Researcher: The target is an HU family DNA-binding protein from Mycoplasmatota.

Target sequence: MTKKELIEKITSHSGLDKGTVNQVLESAWFIIREGLIQEEKIPLGPLGSVSVKVRAEKTSHHPITKEVISVAAKRVVKFSPSKHIKEVVDF

Starting binder: SSSSERFVAGLARIMRRLFKSMLKDPEASPKVKRAAEKALRKLDRGEVEEALEIAVRELGKAIEEDGASPRVRAYKDNAEDGLRLLRKYS

Folding the sequences together gives this model.
């Protein structure tokens, strides 16, 4: 499903005009992205939530040279699905 | 206020939060922090479009001169989208 197809389906289902649907969705995507930059947990309604998890800096061994190396701290995006969504696809 | 005025005010509030986070980011270069300061001064004067234009331009210079880190690109992408939304819906 493309972005265009999703917008068309939402327009048809909601009965709102396409311009209004497009503005609401674009605002939602903008707010979600900004919230993730702020490391906030963003609700996705009945689907679950998205958040940023920070993996701490650590040391490890290079798999070939066996030298001690530093693995930098990293920010990752995490989707946490709701119980309902997990059950819908577990068949 | 009108729906357009509410939209502009909401966008400005979100962009102010982004620019303040750029100032607090310990990994943000001096160029990135200067861009945030300039943009915040424009926001303080109610000059929302001008603030976003400055942020896009100055972050673009930082990328051109120092390369694109994921962090700097995310700040620029947000400012660009904010500017596009402002022009489209206000």
């Amino acid at each position: 499903m493309t972005k265009k197809e999703l917008i068309e389906k939402i327009t048809s289902h909601s009965g709102l005009d396409k311009g209004t649907v497009n503005q609401v969705l674009e605002s939602a995507w903008f707010i979600i992205r900004e919230g993730l930059i702020q490391e906030e947990k963003i609700p996705l309604g009945p689907l679950g939530s998205v958040s940023v998890k920070v993996r701490a800096e650590k040391t490890s061994h290079h798999p070939i040279t066996k030298e001690v190396i530093s693995v930098a701290a990293k920010r990752v995006v995490k989707f946490s699905p709701s119980k309902h969504i997990k059950e819908v696809v577990d068949f | 206020s009108s729906s357009s005025e509410r939209f502009v005010a909401g966008l400005a509030r979100i962009m102010r939060r982004l620019f303040k986070s750029m100032l607090k980011d310990p990994e943000a270069s001096p160029k990135v922090k200067r861009a945030a300061e300039k943009a915040l001064r424009k926001l303080d004067r109610g000059e929302v479009e001008e603030a976003l234009e400055i942020a896009v331009r100055e972050l673009g210079k930082a990328i051109e001169e120092d390369g694109a880190s994921p962090r700097v690109r995310a700040y620029k992408d947000n400012a660009e989208d904010g500017l596009r939304l402002l022009r489209k819906y206000s």

Modeller: All structures and effects on binding here are computed predictions, not measurements.

Researcher: Is it true that R17→Y, G82→Y, L85→I and Y89→Q in the binder would leave binding unaffected?

Modeller: No, predicted binding drops sharply. In the starting design, R17 on helix 1 forms salt bridges with the target's E34 and E40. On helix 4, G82 grazes target F30, L85 rests against E26 and F30, and Y89 hydrogen-bonds to N22, E26 and the Q23 backbone. The mutant cannot be placed reliably, so its contacts are unknown and no single edit takes the blame. The start remains the incumbent.

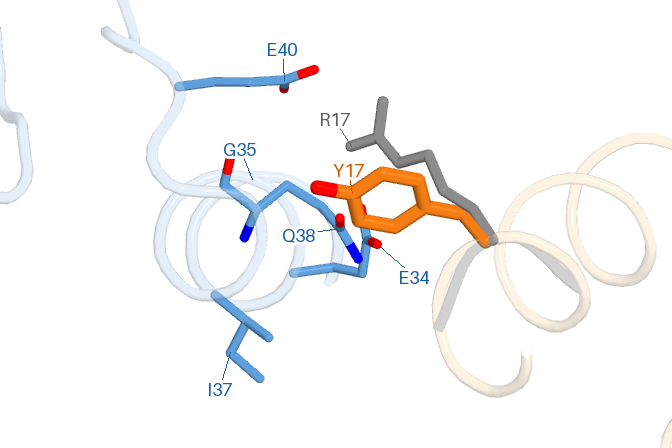
R17→Y laid onto the starting pose near target E34, Q38 and E40, with the old side chain gray, the new one orange and target residues blue. Dashes in these pictures mark polar contacts in a single prediction; the text goes by what most predictions agree on, which may be fewer bonds.

Researcher: What do R17→N, L18→M, K88→Q and Y89→H do to affinity?

Modeller: They greatly reduce predicted affinity. Binder L18 originally leans on target I37, and K88 pairs with target E26. No trustworthy complex emerges, but neutralizing both R17 and K88 plausibly costs the attraction to glutamates at either end of the site.

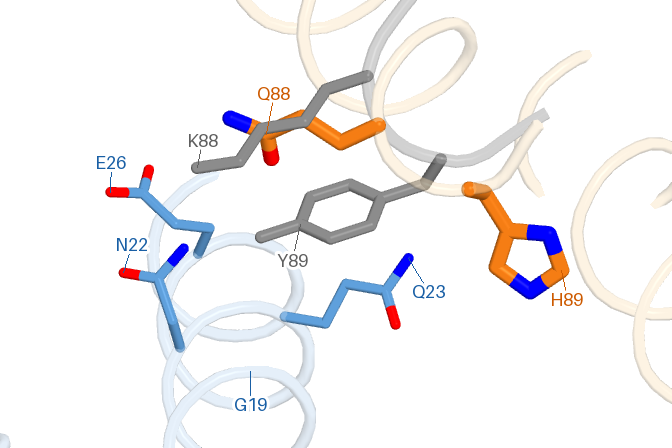
Y89→H and K88→Q near target N22, Q23 and E26.

Researcher: Do L11→F, R17→F, L18→G and K88→H do anything to binding at all?

Modeller: Yes, they weaken it severely in the prediction, again without a dependable pose. The same positive charges go, glycine removes the side chain that meets target I37 and tends to loosen a helix, and L11, which sits against target F30, becomes bulkier. Any of these could contribute.

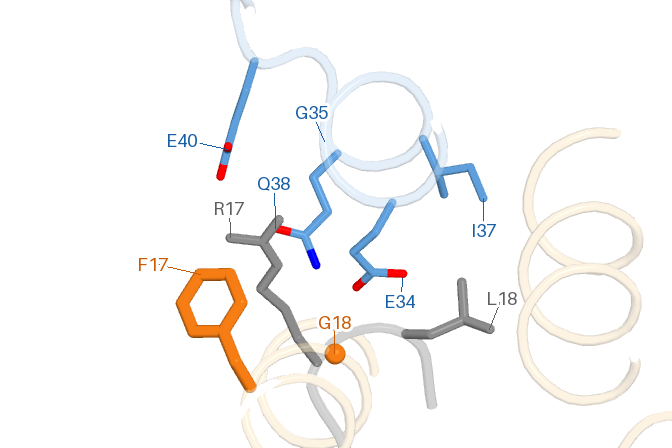
R17→F and L18→G near target E34, I37, Q38 and E40.

Researcher: Is binding enhanced by N78→I?

Modeller: Yes, predicted binding is enhanced. The asparagine on helix 4 only brushes the target's F30, R33, E34 and I37, whereas isoleucine packs against F30, R33 and I37. A hydrocarbon side chain probably suits this patch, formed by a ring, an isoleucine and an arginine's long stem, better than a polar amide does. This mutant becomes the incumbent.

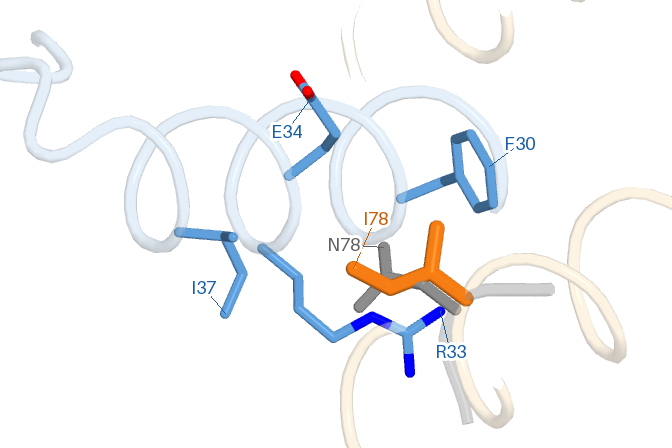
N78→I beside target F30, R33, E34 and I37.

Researcher: Would ordering I14→V, L18→V, V32→A and E64→R give me a better binder than I have now?

Modeller: No, a worse one is expected. On helix 1, V14 keeps the isoleucine's contacts with target F30, I31 and E34. V18 settles against E34, where the incumbent's leucine only skims E34, I37 and Q38. Binder positions 32 and 64, on helices 2 and 3, make no lasting target contact in either form. Elsewhere, binder E27 gains a salt bridge to target R75 and I78 reaches E34, while R17 leaves Q38. These shifts do not explain the decline.

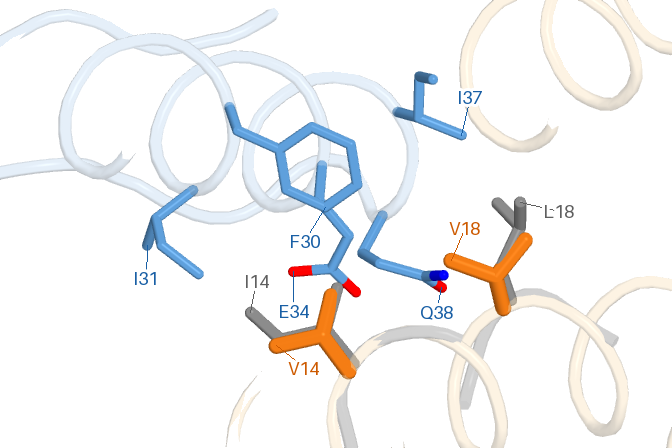
I14→V and L18→V near target F30, I31, E34 and I37.

Researcher: Is it true that L18→P, D77→G, K88→M and Y89→W would leave binding unaffected?

Modeller: No, modelled binding falls steeply, and no credible pose remains. Proline and glycine are both poor helix formers, so they may disturb helices 1 and 4, even though D77 hardly meets target R33. Methionine cannot keep K88's salt bridge with target E26, and tryptophan lacks Y89's hydroxyl.

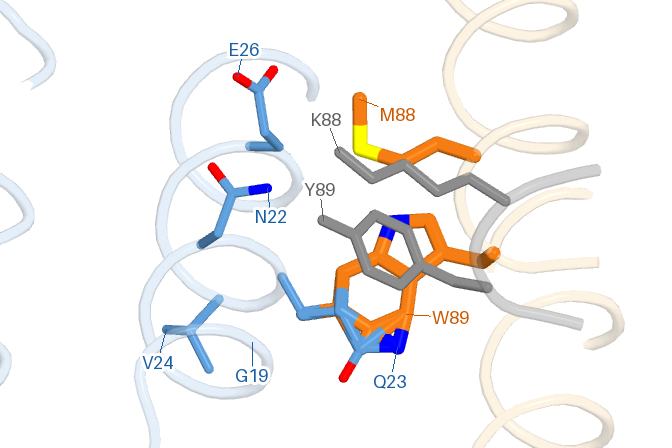
Y89→W and K88→M near target N22, Q23 and E26.

Researcher: What does V72→I do to affinity?

Modeller: It leaves predicted affinity about where it is. Neither side chain at this helix 4 position stays in touch with the target, so the extra carbon apparently adds nothing. The incumbent keeps valine.

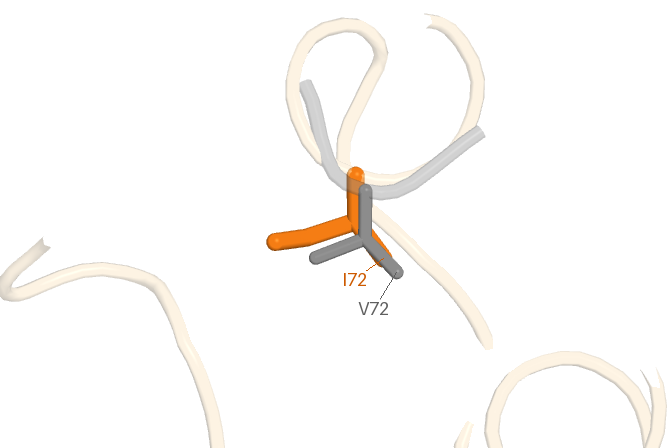
V72→I, with no target residue near enough to be drawn.

Researcher: Does I14→V alone do anything to binding at all?

Modeller: Not really, it is predicted to be neutral. Valine still lies against target F30 and E34 but falls short of I31, which suggests that contact is dispensable. This edit alone therefore does not account for the earlier decline in the mutant containing it. The incumbent is unchanged.

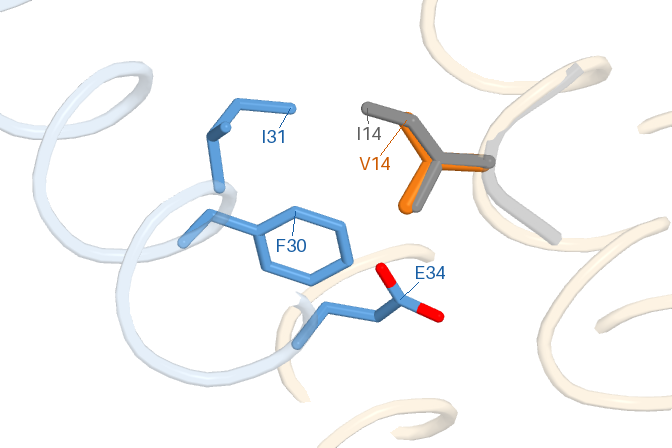
I14→V beside target F30, I31 and E34.

Researcher: Is binding enhanced by F7→H, R17→N, L18→S and A74→T?

Modeller: No, predicted binding is greatly diminished. N17 merely grazes target E34 and Q38, with arginine's salt bridges gone. S18 only skims E34, and H7 keeps the phenylalanine's faint touch on Q23 but not on S27. T74 on helix 4 does press closer to I37 than alanine, while binder D81 loses its packing against R33. The missing salt bridges are a likely cause, though they are not tested separately.

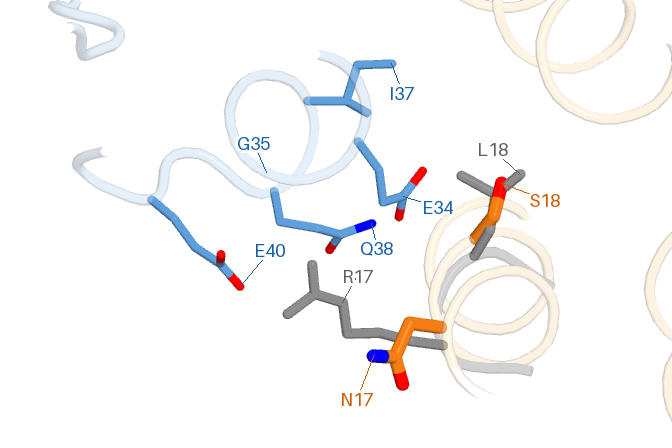
R17→N and L18→S near target E34, I37, Q38 and E40.

Researcher: Would ordering L11→R give me a better binder?

Modeller: No, the prediction is for a worse binder. Leucine covers part of target F30, whereas arginine finds no stable contact, and binder I14 also slips off I31. A charged group seems a poor substitute for a nonpolar one beside this ring.

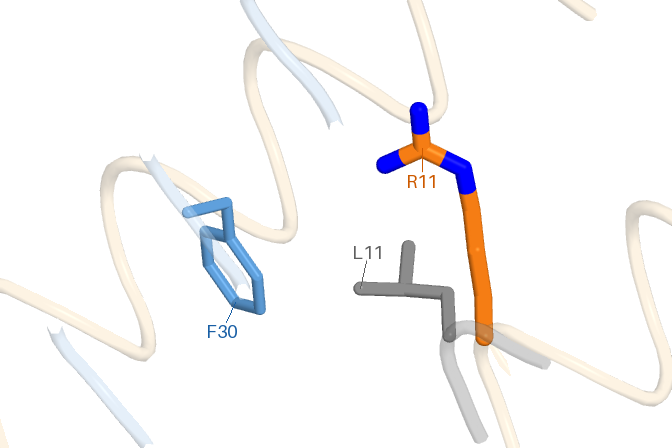
L11→R beside target F30.

Researcher: Is it true that L86→Q would leave binding unaffected?

Modeller: No, computed binding drops. Neither residue at this helix 4 position makes persistent contact with the target, so the interface offers no explanation. The leucine may help hold the binder's own helices together.

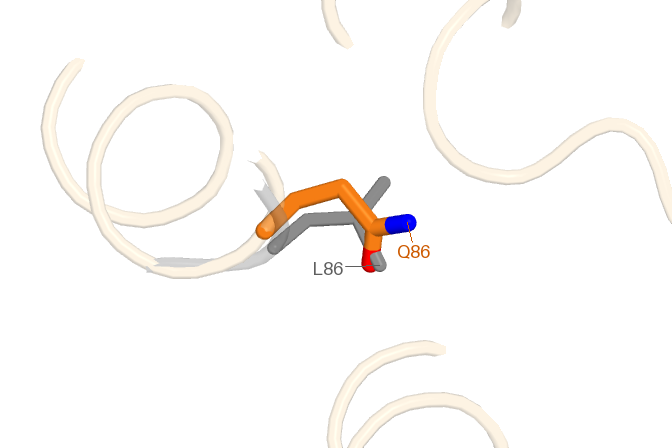
L86→Q, with no target residue within drawing range.

Researcher: What do F7→Y, I78→E, R84→N and Y89→R do to affinity?

Modeller: They cut predicted affinity drastically, leaving no reliable placement. Glutamate would put a charge where I78 packs against target F30, R33 and I37. Asparagine gives up R84's salt bridge with target E26, and arginine replaces the tyrosine that bonds around Q23. F7 has only marginal contacts to lose. The effects cannot be separated.

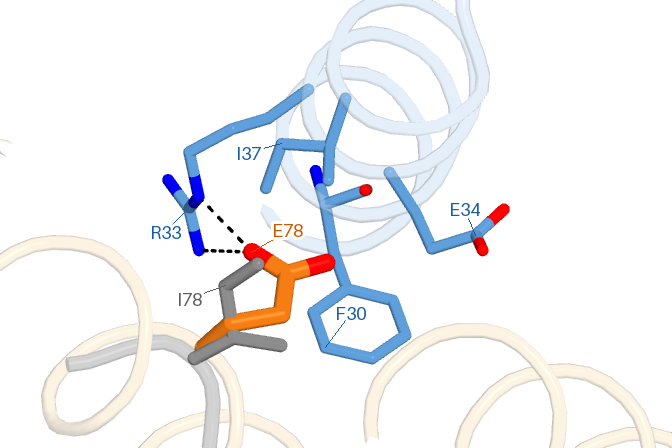
I78→E beside target F30, R33, E34 and I37.

Researcher: Do L11→M, I14→V, L18→I and D81→E do anything to binding at all?

Modeller: Yes, they are predicted to strengthen it. M11 stays on target F30, V14 holds F30 and E34 without I31, and I18 turns the leucine's glancing contacts into packing against E34 and I37. On helix 4, E81 still lies against F30 and R33, but loses the aspartate's salt bridge with R33 and nears the like-charged E26.

Binder A74 and Y75 now pack against I37, and D77 gains a backbone hydrogen bond with R33, while R17 lets go of Q38 and E40. A snugger fit around I37 may outweigh the lost charge pairs, but no one edit can be credited. All four pass into the new incumbent.

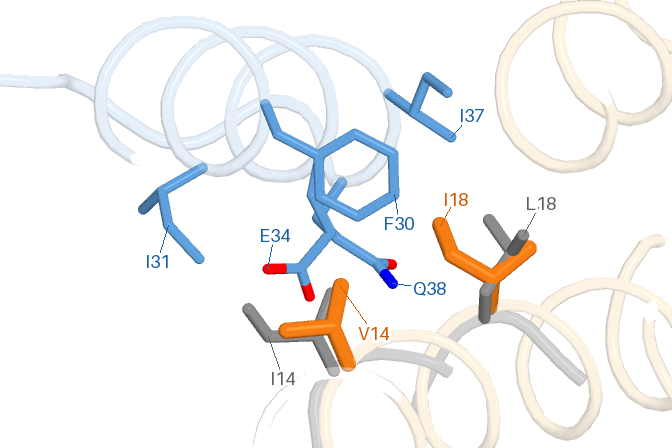
I14→V and L18→I near target F30, I31, E34 and I37.

Researcher: Is binding enhanced by I78→L?

Modeller: No, predicted binding is essentially unaltered. Leucine retains the isoleucine's contacts with target F30, E34 and I37, but not R33. Binder D77 and E81 also lose contacts with R33, and I18 with I37. Either branched hydrocarbon seems to serve here, and the incumbent keeps I78.

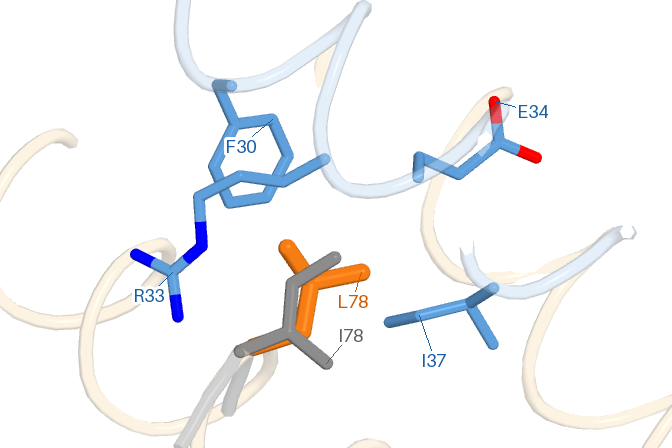
I78→L beside target F30, R33, E34 and I37.

Researcher: Would ordering I18→V, Y75→L, I78→L and A79→T give me a better binder?

Modeller: Yes, a better one is expected. V18 keeps target E34 but gives up I37, L75 takes over the tyrosine's place against I37, and L78 covers F30, R33, E34 and I37 as isoleucine does. Binder position 79 stays clear of the target either way.

Binder V14 reaches I31, and R71 moves away from the like-charged target R75 and hydrogen-bonds to Q38, although D77 and E81 lose contacts with R33. The shift of R71 may help. Since I78→L is neutral alone, the gain presumably needs one or more of the other edits. This mutant becomes the incumbent.

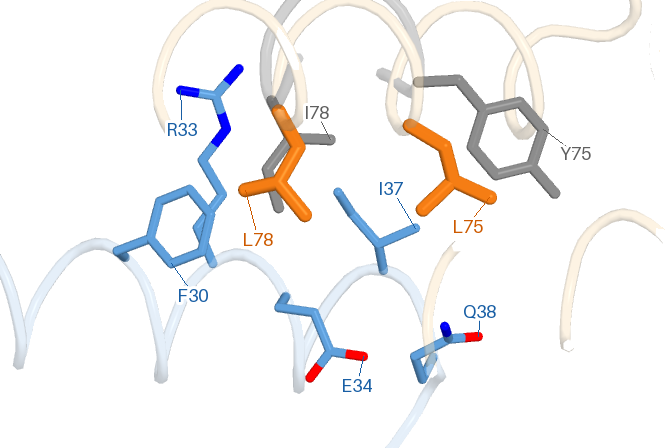
I78→L and Y75→L near target F30, R33, I37 and Q38.

Researcher: Is it true that G82→F would leave binding unaffected?

Modeller: No, predicted binding drops sharply. Glycine scarcely meets target F30, and phenylalanine does pack against it, but an added contact need not be a gain. The ring probably crowds a spot where helix 4 has to lie close to the target. That would also fit the poor result of the mutant containing G82→Y.

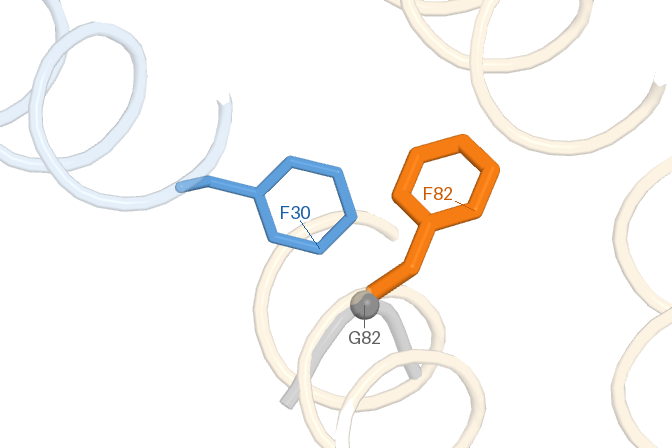
G82→F beside target F30.

Researcher: Which design comes out best overall?

Modeller: The incumbent, carrying L11→M, I14→V, L18→V, Y75→L, N78→L, A79→T and D81→E relative to the start. Its predicted binding is far better than the starting design's, and its interface is modelled with confidence.

Final binder: SSSSERFVAGMARVMRRVFKSMLKDPEASPKVKRAAEKALRKLDRGEVEEALEIAVRELGKAIEEDGASPRVRALKDLTEEGLRLLRKYS

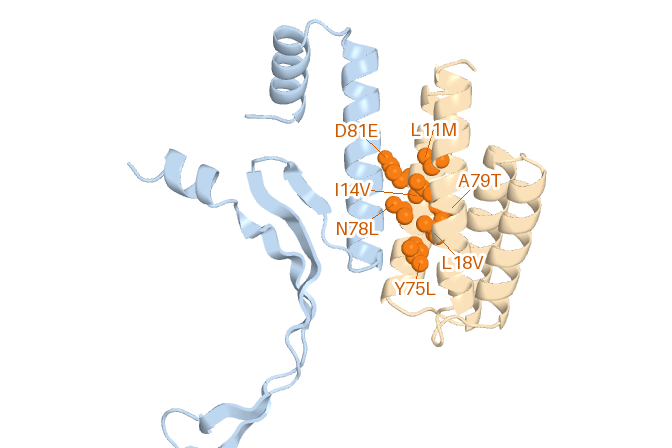
The whole final complex, with the target pale blue, the binder pale orange and side chains that differ from the start shown as orange spheres.

Researcher: What does this target want from a binder?

Modeller: The predictions favor nonpolar cover for the target's F30 and I37, supplied by helices 1 and 4. Binder M11, V14, M15 and L85 surround F30, A74 and L75 meet I37, and isoleucine or leucine at 78 spans both. Position 82 does best as glycine, and the better designs keep an aliphatic residue at 18.

Around that center, they favor positive charges facing the target's glutamates: binder R17 for E34 and E40, both paired in the final model, and R84 and K88 for E26. Binder S21 and R71 hydrogen-bond to Q38, and Y89 to E26 and the Q23 backbone. These polar roles rest on modelled contacts and combined edits, so their individual worth is less certain.

The clearest things to avoid are arginine at binder position 11, a bulky ring at 82, a return to asparagine at 78, and glutamine at 86 despite its lack of target contact. With less certainty, the predictions also disfavor removing the flanking positive charges or introducing proline or glycine into the binding helices.